The surface this binder covers is mostly helical, with hydrophobic side chains lying among polar and charged ones. It belongs to a MarR family transcriptional regulator from Caulobacterales, and its partner here is a 94-residue minibinder.

Target: MECRPYSRPVGANPVAVLDNTAHEKDASMTSAAKRKAETEPTPSLGGLETTVGFVLRLAQVAVFKDLLAALKPFDLRVTDLSVLLVIEATPGLQQRAIGDMLRIQRPNLVIILDQLQARGLVRRDPVPGDRRSYALSITPEGAALLRGAKAAHAAHDRKVLEALGDLEKERMLTVLERIAAI

Starting binder: SDEDRALYAELYNIFTELMEPEIFEVYTEIDEEQAEELIEAISEKGLMDAVRRYVYDYLEDAGDERVKDVESMDDLELMYAFGEGMFDQLFSGF

Folding the sequences together gives this model.
Amino acid sequence: MECRPYSRPVGANPVAVLDNTAHEKDASMTSAAKRKAETEPTPSLGGLETTVGFVLRLAQVAVFKDLLAALKPFDLRVTDLSVLLVIEATPGLQQRAIGDMLRIQRPNLVIILDQLQARGLVRRDPVPGDRRSYALSITPEGAALLRGAKAAHAAHDRKVLEALGDLEKERMLTVLERIAAI
Amino acid sequence: SDEDRALYAELYNIFTELMEPEIFEVYTEIDEEQAEELIEAISEKGLMDAVRRYVYDYLEDAGDERVKDVESMDDLELMYAFGEGMFDQLFSGF
């Protein structure tokens, strides 16, 4: 079964769905319009709001939006951060292994690494005997930037943890991992 | 190839420039209007062949059976698949 990031965002293409102002219940509303409004059904999601997929989507949007904002001062996308963290944790890791570990397709990983290298954040060295692989390491500049980005990521993670209230993070992660495995 | 790397980076920059306002909201698919906007911008730069090569490489590496159909995809089909790869790049590893 193919698994790909396929999801149509709720409200990602704002179709005039939001009557943001509700235009205020202006006093010009006629009696006929009032009667029509009173008899028309209130829009309902039909129970969709209690389904796992709908609620999961809302949580994803909120988490990603906050994380992207946290990383913006460092000019990092989420995937950039993930790649840097893995490289820092395992100096000399081969490029191919990063792609496998993070589930990043080869053409995308090449783009990411080229951009990080152009910024002086990582270094790629050829692997002896394998012209198609590179060993990766973080530079001093990359390590310094990553320290700041880690702090911002940790602050973001604390916001998510605080939103859990009494629910433990490990419990949430376990449930999400079970869902990801279906 | 090395030439493809530079072209794929340029395609990525075009995508993020045109889609930047919507990245903050969700993992998303592009819609038809966004696909047509991207097709126009990419075609103006003469890069639709690069899109086809990117889509082939992406689907092949993913083991996606649609790789067999890439040569017969029209521009709109290519752009939907291109969008999948670009959004995956933005959020993979998270």
């Amino acid at each position: 079964m193919e698994c790909r990031p396929y999801s149509r965002p709720v409200g990602a293409n704002p179709v005039a769905v939001l009557d943001n102002t509700a235009h205020e219940k202006d006093a010009s509303m006629t009696s006929a319009a009032k009667r029509k409004a009173e008899t028309e059904p209130t829009p309902s999601l039909g129970g969709l709001e209690t389904t796992v997929g709908f609620v999961l989507r809302l949580a994803q949007v909120a988490v990603f939006k906050d994380l992207l904002a946290a990383l913006k001062p460092f000019d990092l996308r989420v995937t950039d951060l993930s790649v840097l963290l893995v490289i820092e944790a395992t100096p000399g890791l081969q490029q191919r292994a990063i792609g496998d570990m993070l589930r990043i397709q080869r053409p995308n990983l090449v783009i990411i690494l080229d951009q990080l290298q152009a910024r002086g954040l990582v270094r790629r060295d050829p692997v002896p005997g394998d012209r198609r692989s590179y060993a990766l390491s973080i530079t001093p500049e990359g390590a310094a930037l990553l320290r700041g980005a880690k702090a911002a990521h940790a602050a973001h993670d604390r916001k998510v943890l605080e939103a859990l209230g009494d629910l433990e993070k490990e419990r949430m992660l376990t449930v999400l991992e079970r869902i990801a495995a279906i | 190839s090395d030439e493809d790397r530079a072209l794929y980076a340029e395609l990525y920059n075009i995508f993020t420039e045109l889609m930047e306002p919507e990245i903050f909201e969700v993992y998303t698919e592009i819609d038809e209007e966004q696909a047509e906007e991207l097709i126009e911008a990419i075609s103006e730069k003469g890069l639709m062949d690069a899109v086809r090569r990117y889509v082939y490489d992406y689907l092949e590496d993913a083991g996606d059976e649609r790789v067999k159909d890439v040569e017969s995809m029209d521009d709109l089909e290519l752009m939907y698949a291109f969008g999948e790869g670009m959004f995956d790049q933005l959020f993979s590893g998270f």

All structures and binding effects here come from computation, not experiment. Each variant edits the parent sequence, meaning the best binder so far, and is compared with it.

How does binding shift, if at all, with Tyr27→Glu/Thr28→Asp/Glu29→Tyr?

Prediction: It doesn't shift appreciably, and the parent sequence stays. In this binder loop, position 27 gives up its backbone hydrogen bond to target Arg57, while Asp28 and Tyr29 find no lasting partner. The binder repositions, also losing Phe24's packing against target Leu68 and Leu90's backbone bond to target Thr79. The contacts don't explain why these losses are tolerated.

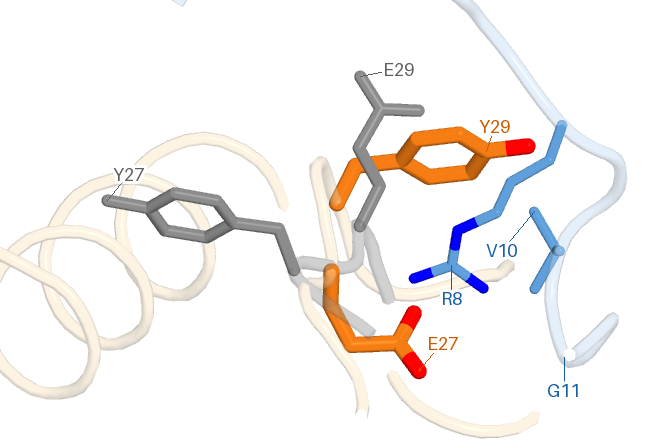
Tyr27→Glu/Glu29→Tyr near target Arg8, Val10 and Gly11, with the old binder laid onto the new pose, old side chains gray, new ones orange and target residues blue. In every panel, a dashed line is a polar contact in that particular model; a bond that most other predictions lack is treated as absent in the text.

Does Met19→Phe/Val26→Leu/Gly85→Leu undermine what the parent sequence already does well?

Prediction: Yes, it undermines binding, and the variant cannot be placed reliably. Binder Met19 had no steady contact and Val26 only grazed the target, but Gly85 in helix 5 hydrogen-bonded through its backbone to target Asn108. Leucine may not fit where glycine sat, though no edit is isolated.

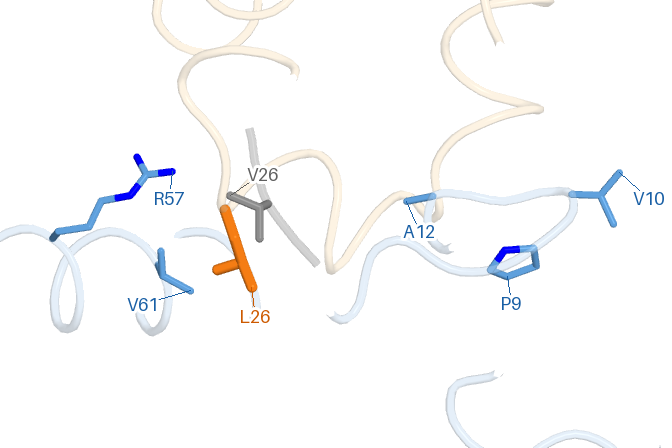
Val26→Leu with target Ala12, Arg57 and Val61.

Is Tyr8→Phe/Phe24→Leu/Asp31→Leu predicted to be the better binder?

Prediction: No, far worse, with no dependable bound structure. In binder helix 1, Tyr8 rested against target Pro107 and Ile111, and Phe24 against target Leu68; loop residue Asp31 had no regular partner. Trimming the aromatic side chains may loosen that packing, or the leucine at 31 may disturb the loop.

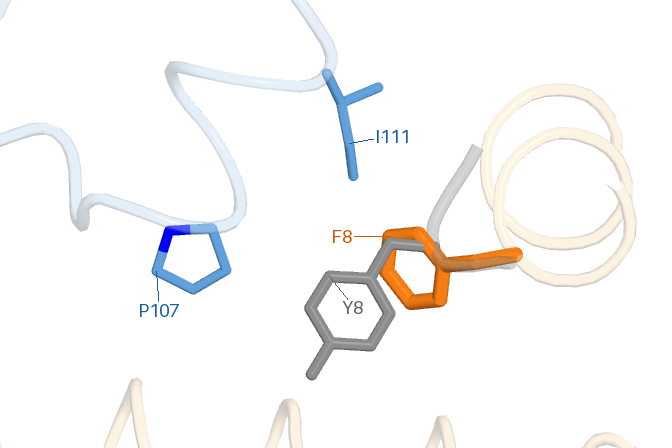
Tyr8→Phe, laid onto the parent's pose, with target Pro107 and Ile111.

True or false: Glu25→Phe/Tyr58→Ser would cost the binder some of its binding.

Prediction: True, a great deal is lost, and the binder's placement becomes uncertain. Glu25 in helix 1 only brushed target Val61, whereas Tyr58 in helix 3 lay against target Gln105. Serine cannot supply a ring's broad surface, which is a plausible cause.

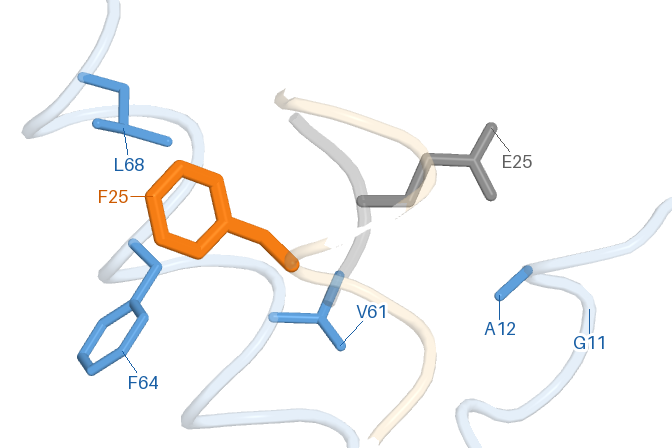
Glu25→Phe, laid onto the parent's pose, with target Val61, Phe64 and Leu68.

What effect does Val26→Asn/Ser92→Met/Phe94→Trp have on affinity?

Prediction: No discernible effect, although the binder settles differently. Asn26 gains a backbone hydrogen bond to target Arg57. In the binder's tail, Met92 loses serine's backbone bond to target Thr79 and its packing on Ile104. Trp94 covers target Phe64, Leu67 and Val78 just as phenylalanine did, so the larger ring reaches nothing new.

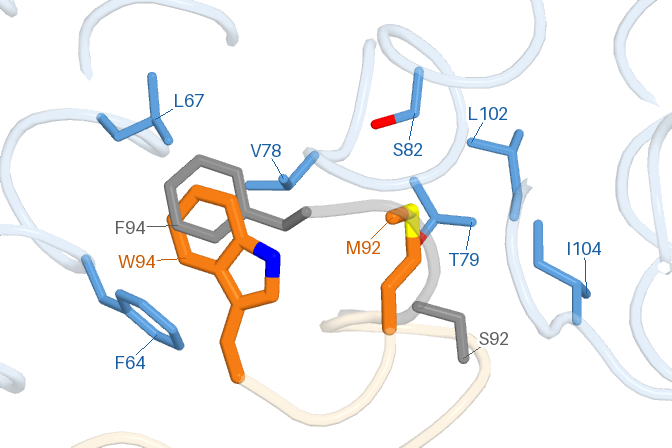
Ser92→Met/Phe94→Trp with target Phe64, Leu67, Val78, Thr79 and Ile104, the old binder laid onto the new pose.

Plainly, does Tyr58→Phe/Leu90→Ile help or harm binding?

Prediction: Neither, really. In a shifted pose, binder Phe58 still lies against target Gln105, suggesting that the tyrosine hydroxyl is dispensable. Ile90 in helix 5 keeps the backbone bond to target Thr79 and adds packing against Arg77, without evident benefit.

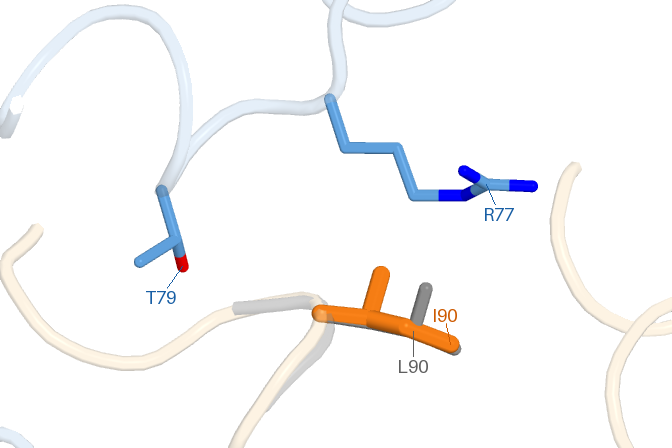
Leu90→Ile with target Arg77 and Thr79.

Which way, if any, does binding move with Tyr58→Arg/Ala62→Lys?

Prediction: Sharply downward, and no convincing complex emerges. Both helix 3 residues engaged target Gln105, Tyr58 by packing and Ala62 through a backbone hydrogen bond. The ring is removed again, and the new positive charges may be repelled by nearby target Arg106.

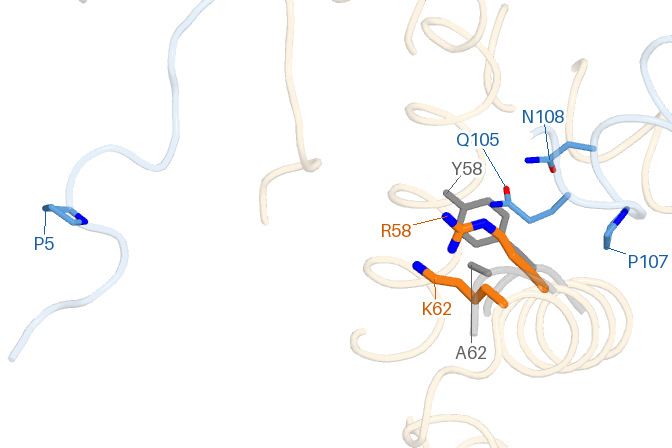
Tyr58→Arg/Ala62→Lys with target Gln105, Pro107 and Asn108.

Does Ala9→Gly/Asp88→Leu undermine the parent sequence's hold on the target?

Prediction: Yes, it weakens it. Binder position 9 only skims target Ile111 before and after, and Leu88 loses aspartate's faint contact with target Gln105 and Asn108 as the pose moves. Such small changes explain little, though glycine may destabilize helix 1.

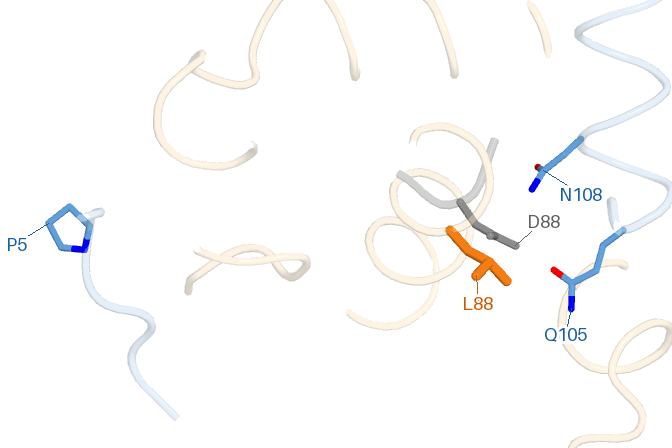
Asp88→Leu with target Pro5, Gln105 and Asn108.

Is Tyr27→Glu/Gln89→Ala expected to be the better binder?

Prediction: Yes, far better, and it becomes the parent sequence. Glu27 forms a salt bridge with target Arg57 in place of a backbone hydrogen bond. Ala89 in helix 5 keeps the backbone bond to target Thr79 and the packing on Asn108, but no longer reaches Ile111 or Ile112. The binder reseats, and its Asn13 hydrogen-bonds to target Gln115. Glu27 brought no gain with different companions earlier, so removing a polar glutamine from beside the isoleucines may be what matters, alone or together with the salt bridge.

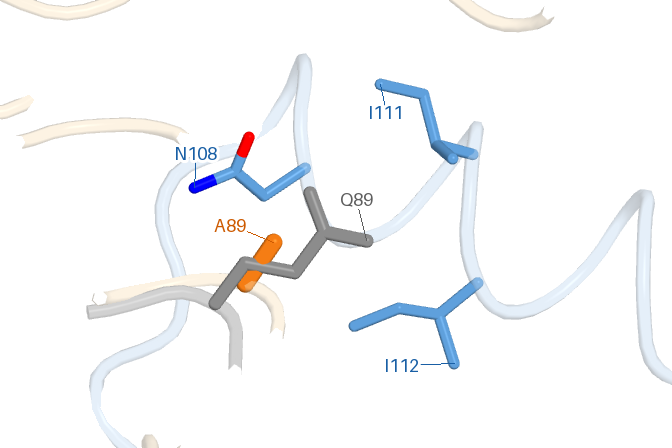
Gln89→Ala with target Asn108, Ile111 and Ile112.

True or false: Tyr8→Ile/Ala89→Pro would cost some binding.

Prediction: True, and the loss is large. Ile8 drops tyrosine's packing on target Pro107 and Ile111. Pro89 retains alanine's contacts, but may distort helix 5. The binder moves, and its Ala62, Leu90 and Phe94 stop packing against target Gln105, Arg77 and Leu67, respectively. Either edit could be responsible.

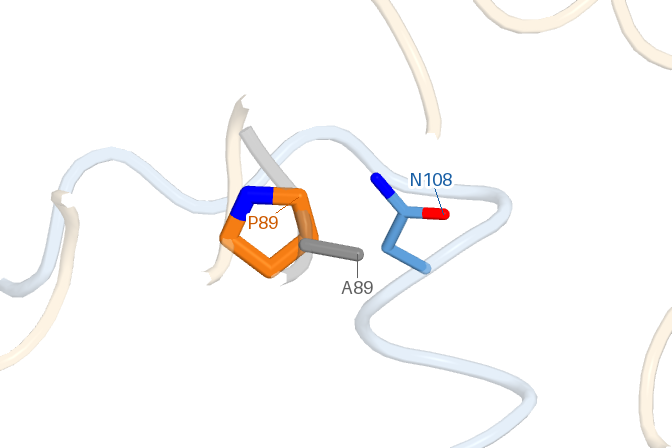
Ala89→Pro with target Asn108, the old binder laid onto the new pose.

What does Tyr12→Glu/Gly93→Thr do to affinity?

Prediction: Affinity decreases. Glu12 in helix 1 trades packing on target Ile111 and Gln115 for a salt bridge to Arg77 and a hydrogen bond to Gln115. Thr93 in the tail still bonds to target Ser82 and now presses against Thr79 and Ile104. However, binder Leu90 and Phe91 lose their backbone bonds to target Thr79, and binder Asn13 its bond to Gln115. The new contacts apparently fail to repay those losses.

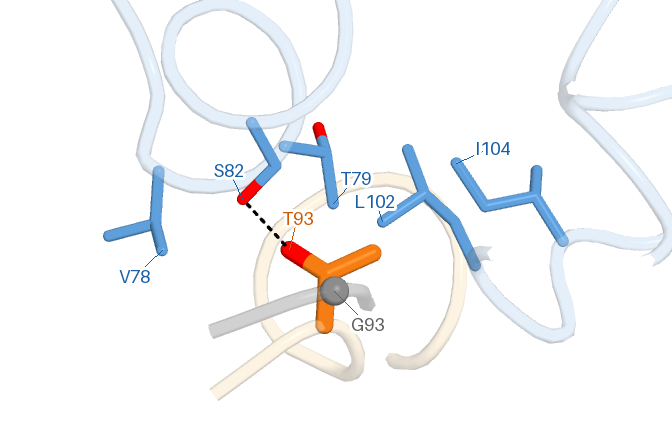
Gly93→Thr with target Thr79, Ser82 and Ile104.

Does Val26→Trp/Asp61→Leu help binding or harm it?

Prediction: It harms it greatly, leaving no trustworthy pose. Binder Val26 sat against target Val61, while Asp61 in helix 3 packed on target Gln105 and Arg106 and hydrogen-bonded to the latter's backbone. A leucine side chain cannot make that bond, and tryptophan may crowd the loop.

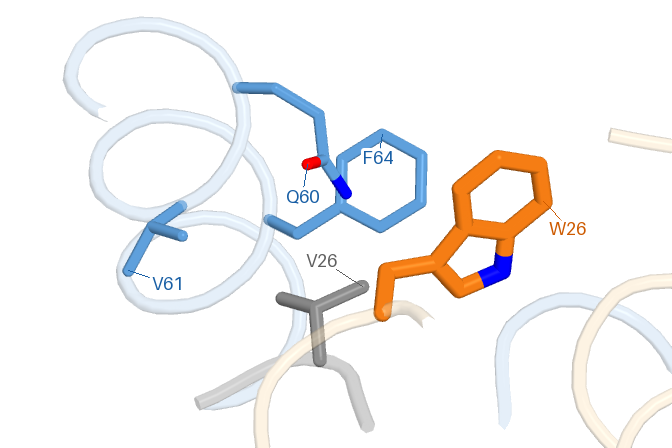
Val26→Trp with target Gln60, Val61 and Phe64.

Can you say how binding shifts, if at all, with Ile23→Leu/Asp61→Tyr?

Prediction: It shifts downward. Binder position 23 makes no sustained contact either way. Tyr61 preserves the packing on target Gln105 and Arg106 but loses the hydrogen bond, and binder Glu27 loses its salt bridge to target Arg57. Packing alone seems a poor substitute for aspartate's carboxylate.

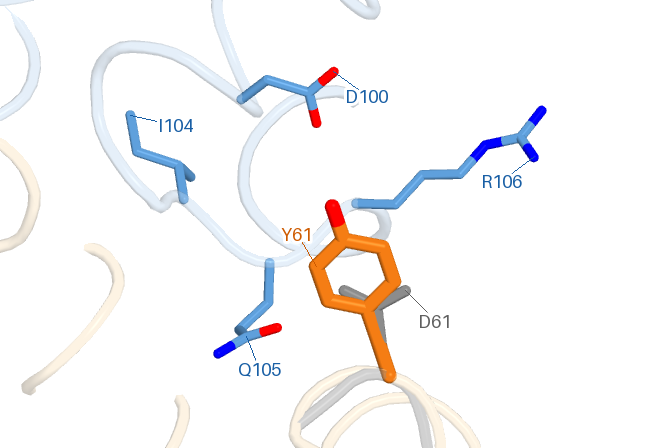
Asp61→Tyr with target Gln105 and Arg106, the old binder laid onto the new pose.

Does Phe24→Glu/Ala89→Val/Phe94→Val undermine what the parent sequence does well?

Prediction: No, it builds on it, and this better variant becomes the parent sequence. Where Phe24 merely grazed target Lys65, Glu24 forms a salt bridge with Lys72. Val89 keeps alanine's contacts and reaches target Ile111 and Ile112 with a nonpolar side chain suited to them. Val94 holds target Phe64 and Val78 but releases Leu67. Elsewhere, binder Glu20 pairs with target Arg77, and binder Val26 and Tyr58 gain packing on target Lys65 and Asn108, respectively. The Asn13 hydrogen bond and Glu27 salt bridge disappear. No single edit can take the credit.

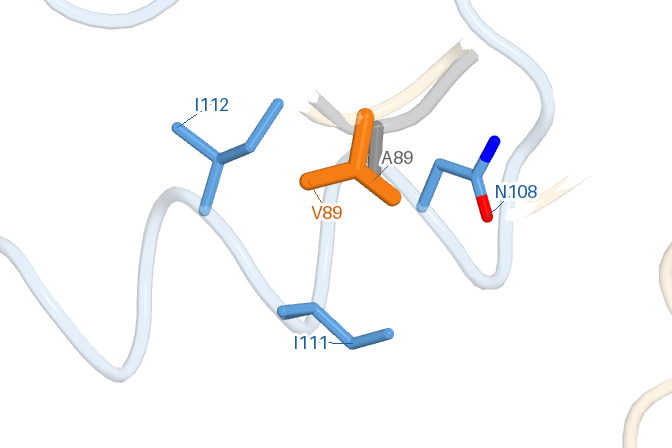
Ala89→Val with target Asn108, Ile111 and Ile112.

Is Tyr12→Glu/Val26→Ser predicted to bind better?

Prediction: No, far worse. Glu12 again bonds to target Arg77 and Gln115, but binder Glu20 loses Arg77, perhaps through competition. Ser26 hydrogen-bonds to the backbone of target Lys65, surrendering valine's backbone bond to Arg57 and its packing on Val61, Phe64 and Lys65. Binder Val89 also leaves target Ile111. Lost hydrophobic packing probably outweighs the polar gains, which include a backbone bond from binder Gly93 to target Leu102.

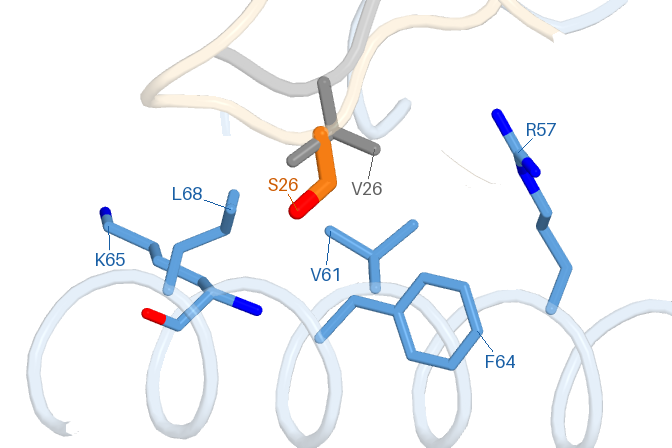
Val26→Ser with target Arg57, Val61, Phe64 and Lys65.

True or false: Glu25→Asp/Gly93→Trp would give up some binding.

Prediction: True, binding is reduced. Asp25 maintains the salt bridge to target Lys65, while Trp93 exchanges the backbone bond to target Ser82 for packing on Phe64. Together with the Thr93 variant, this suggests that the tail fits best with glycine here.

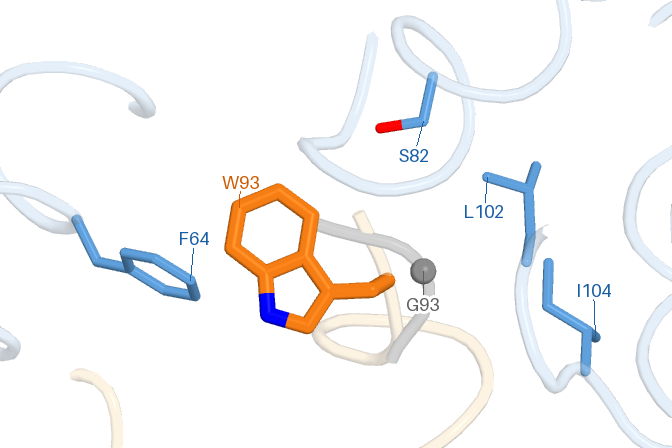
Gly93→Trp with target Phe64, Ser82, Leu102 and Ile104.

The best design overall carries Phe24→Glu/Tyr27→Glu/Gln89→Val/Phe94→Val. It is predicted to bind far better than the start, with a confidently modelled interface.

Final binder: SDEDRALYAELYNIFTELMEPEIEEVETEIDEEQAEELIEAISEKGLMDAVRRYVYDYLEDAGDERVKDVESMDDLELMYAFGEGMFDVLFSGV

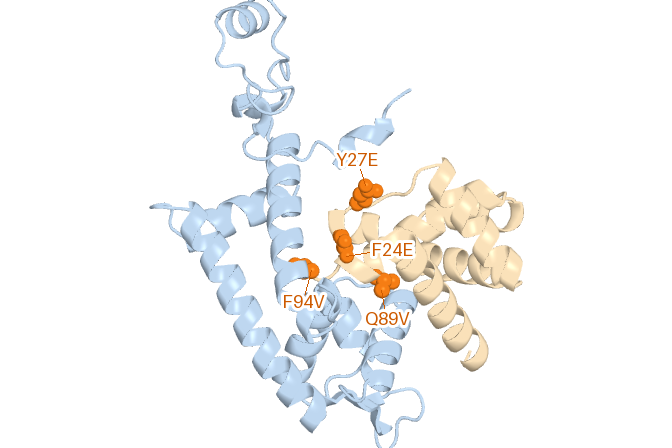
The final complex, with the target pale blue, the binder pale orange and side chains that differ from the start as orange spheres.

So what does this target want? Since edits came in groups, each preference is an inference. The predictions favor covering target Ile111 with binder Tyr8, Tyr12 and a compact nonpolar residue at 89. Along target Gln105 to Asn108, they favor an aromatic ring at binder position 58 and a hydrogen-bonding aspartate at 61. Binder glutamates at 20, 24 and 25 complement target Arg77, Lys72 and Lys65, while binder Val26, Phe91 and a hydrophobic residue at 94, which need not be large, gather around target Phe64. The backbone of binder residues 89 to 93 bonds to target Thr79 and Ser82.

The predictions disfavor adding bulk at binder Gly85 or Gly93, putting proline at 89, bringing positive charge near target Arg106, and trading the packing at binder positions 12 and 26 for glutamate and serine, even when those make new polar contacts.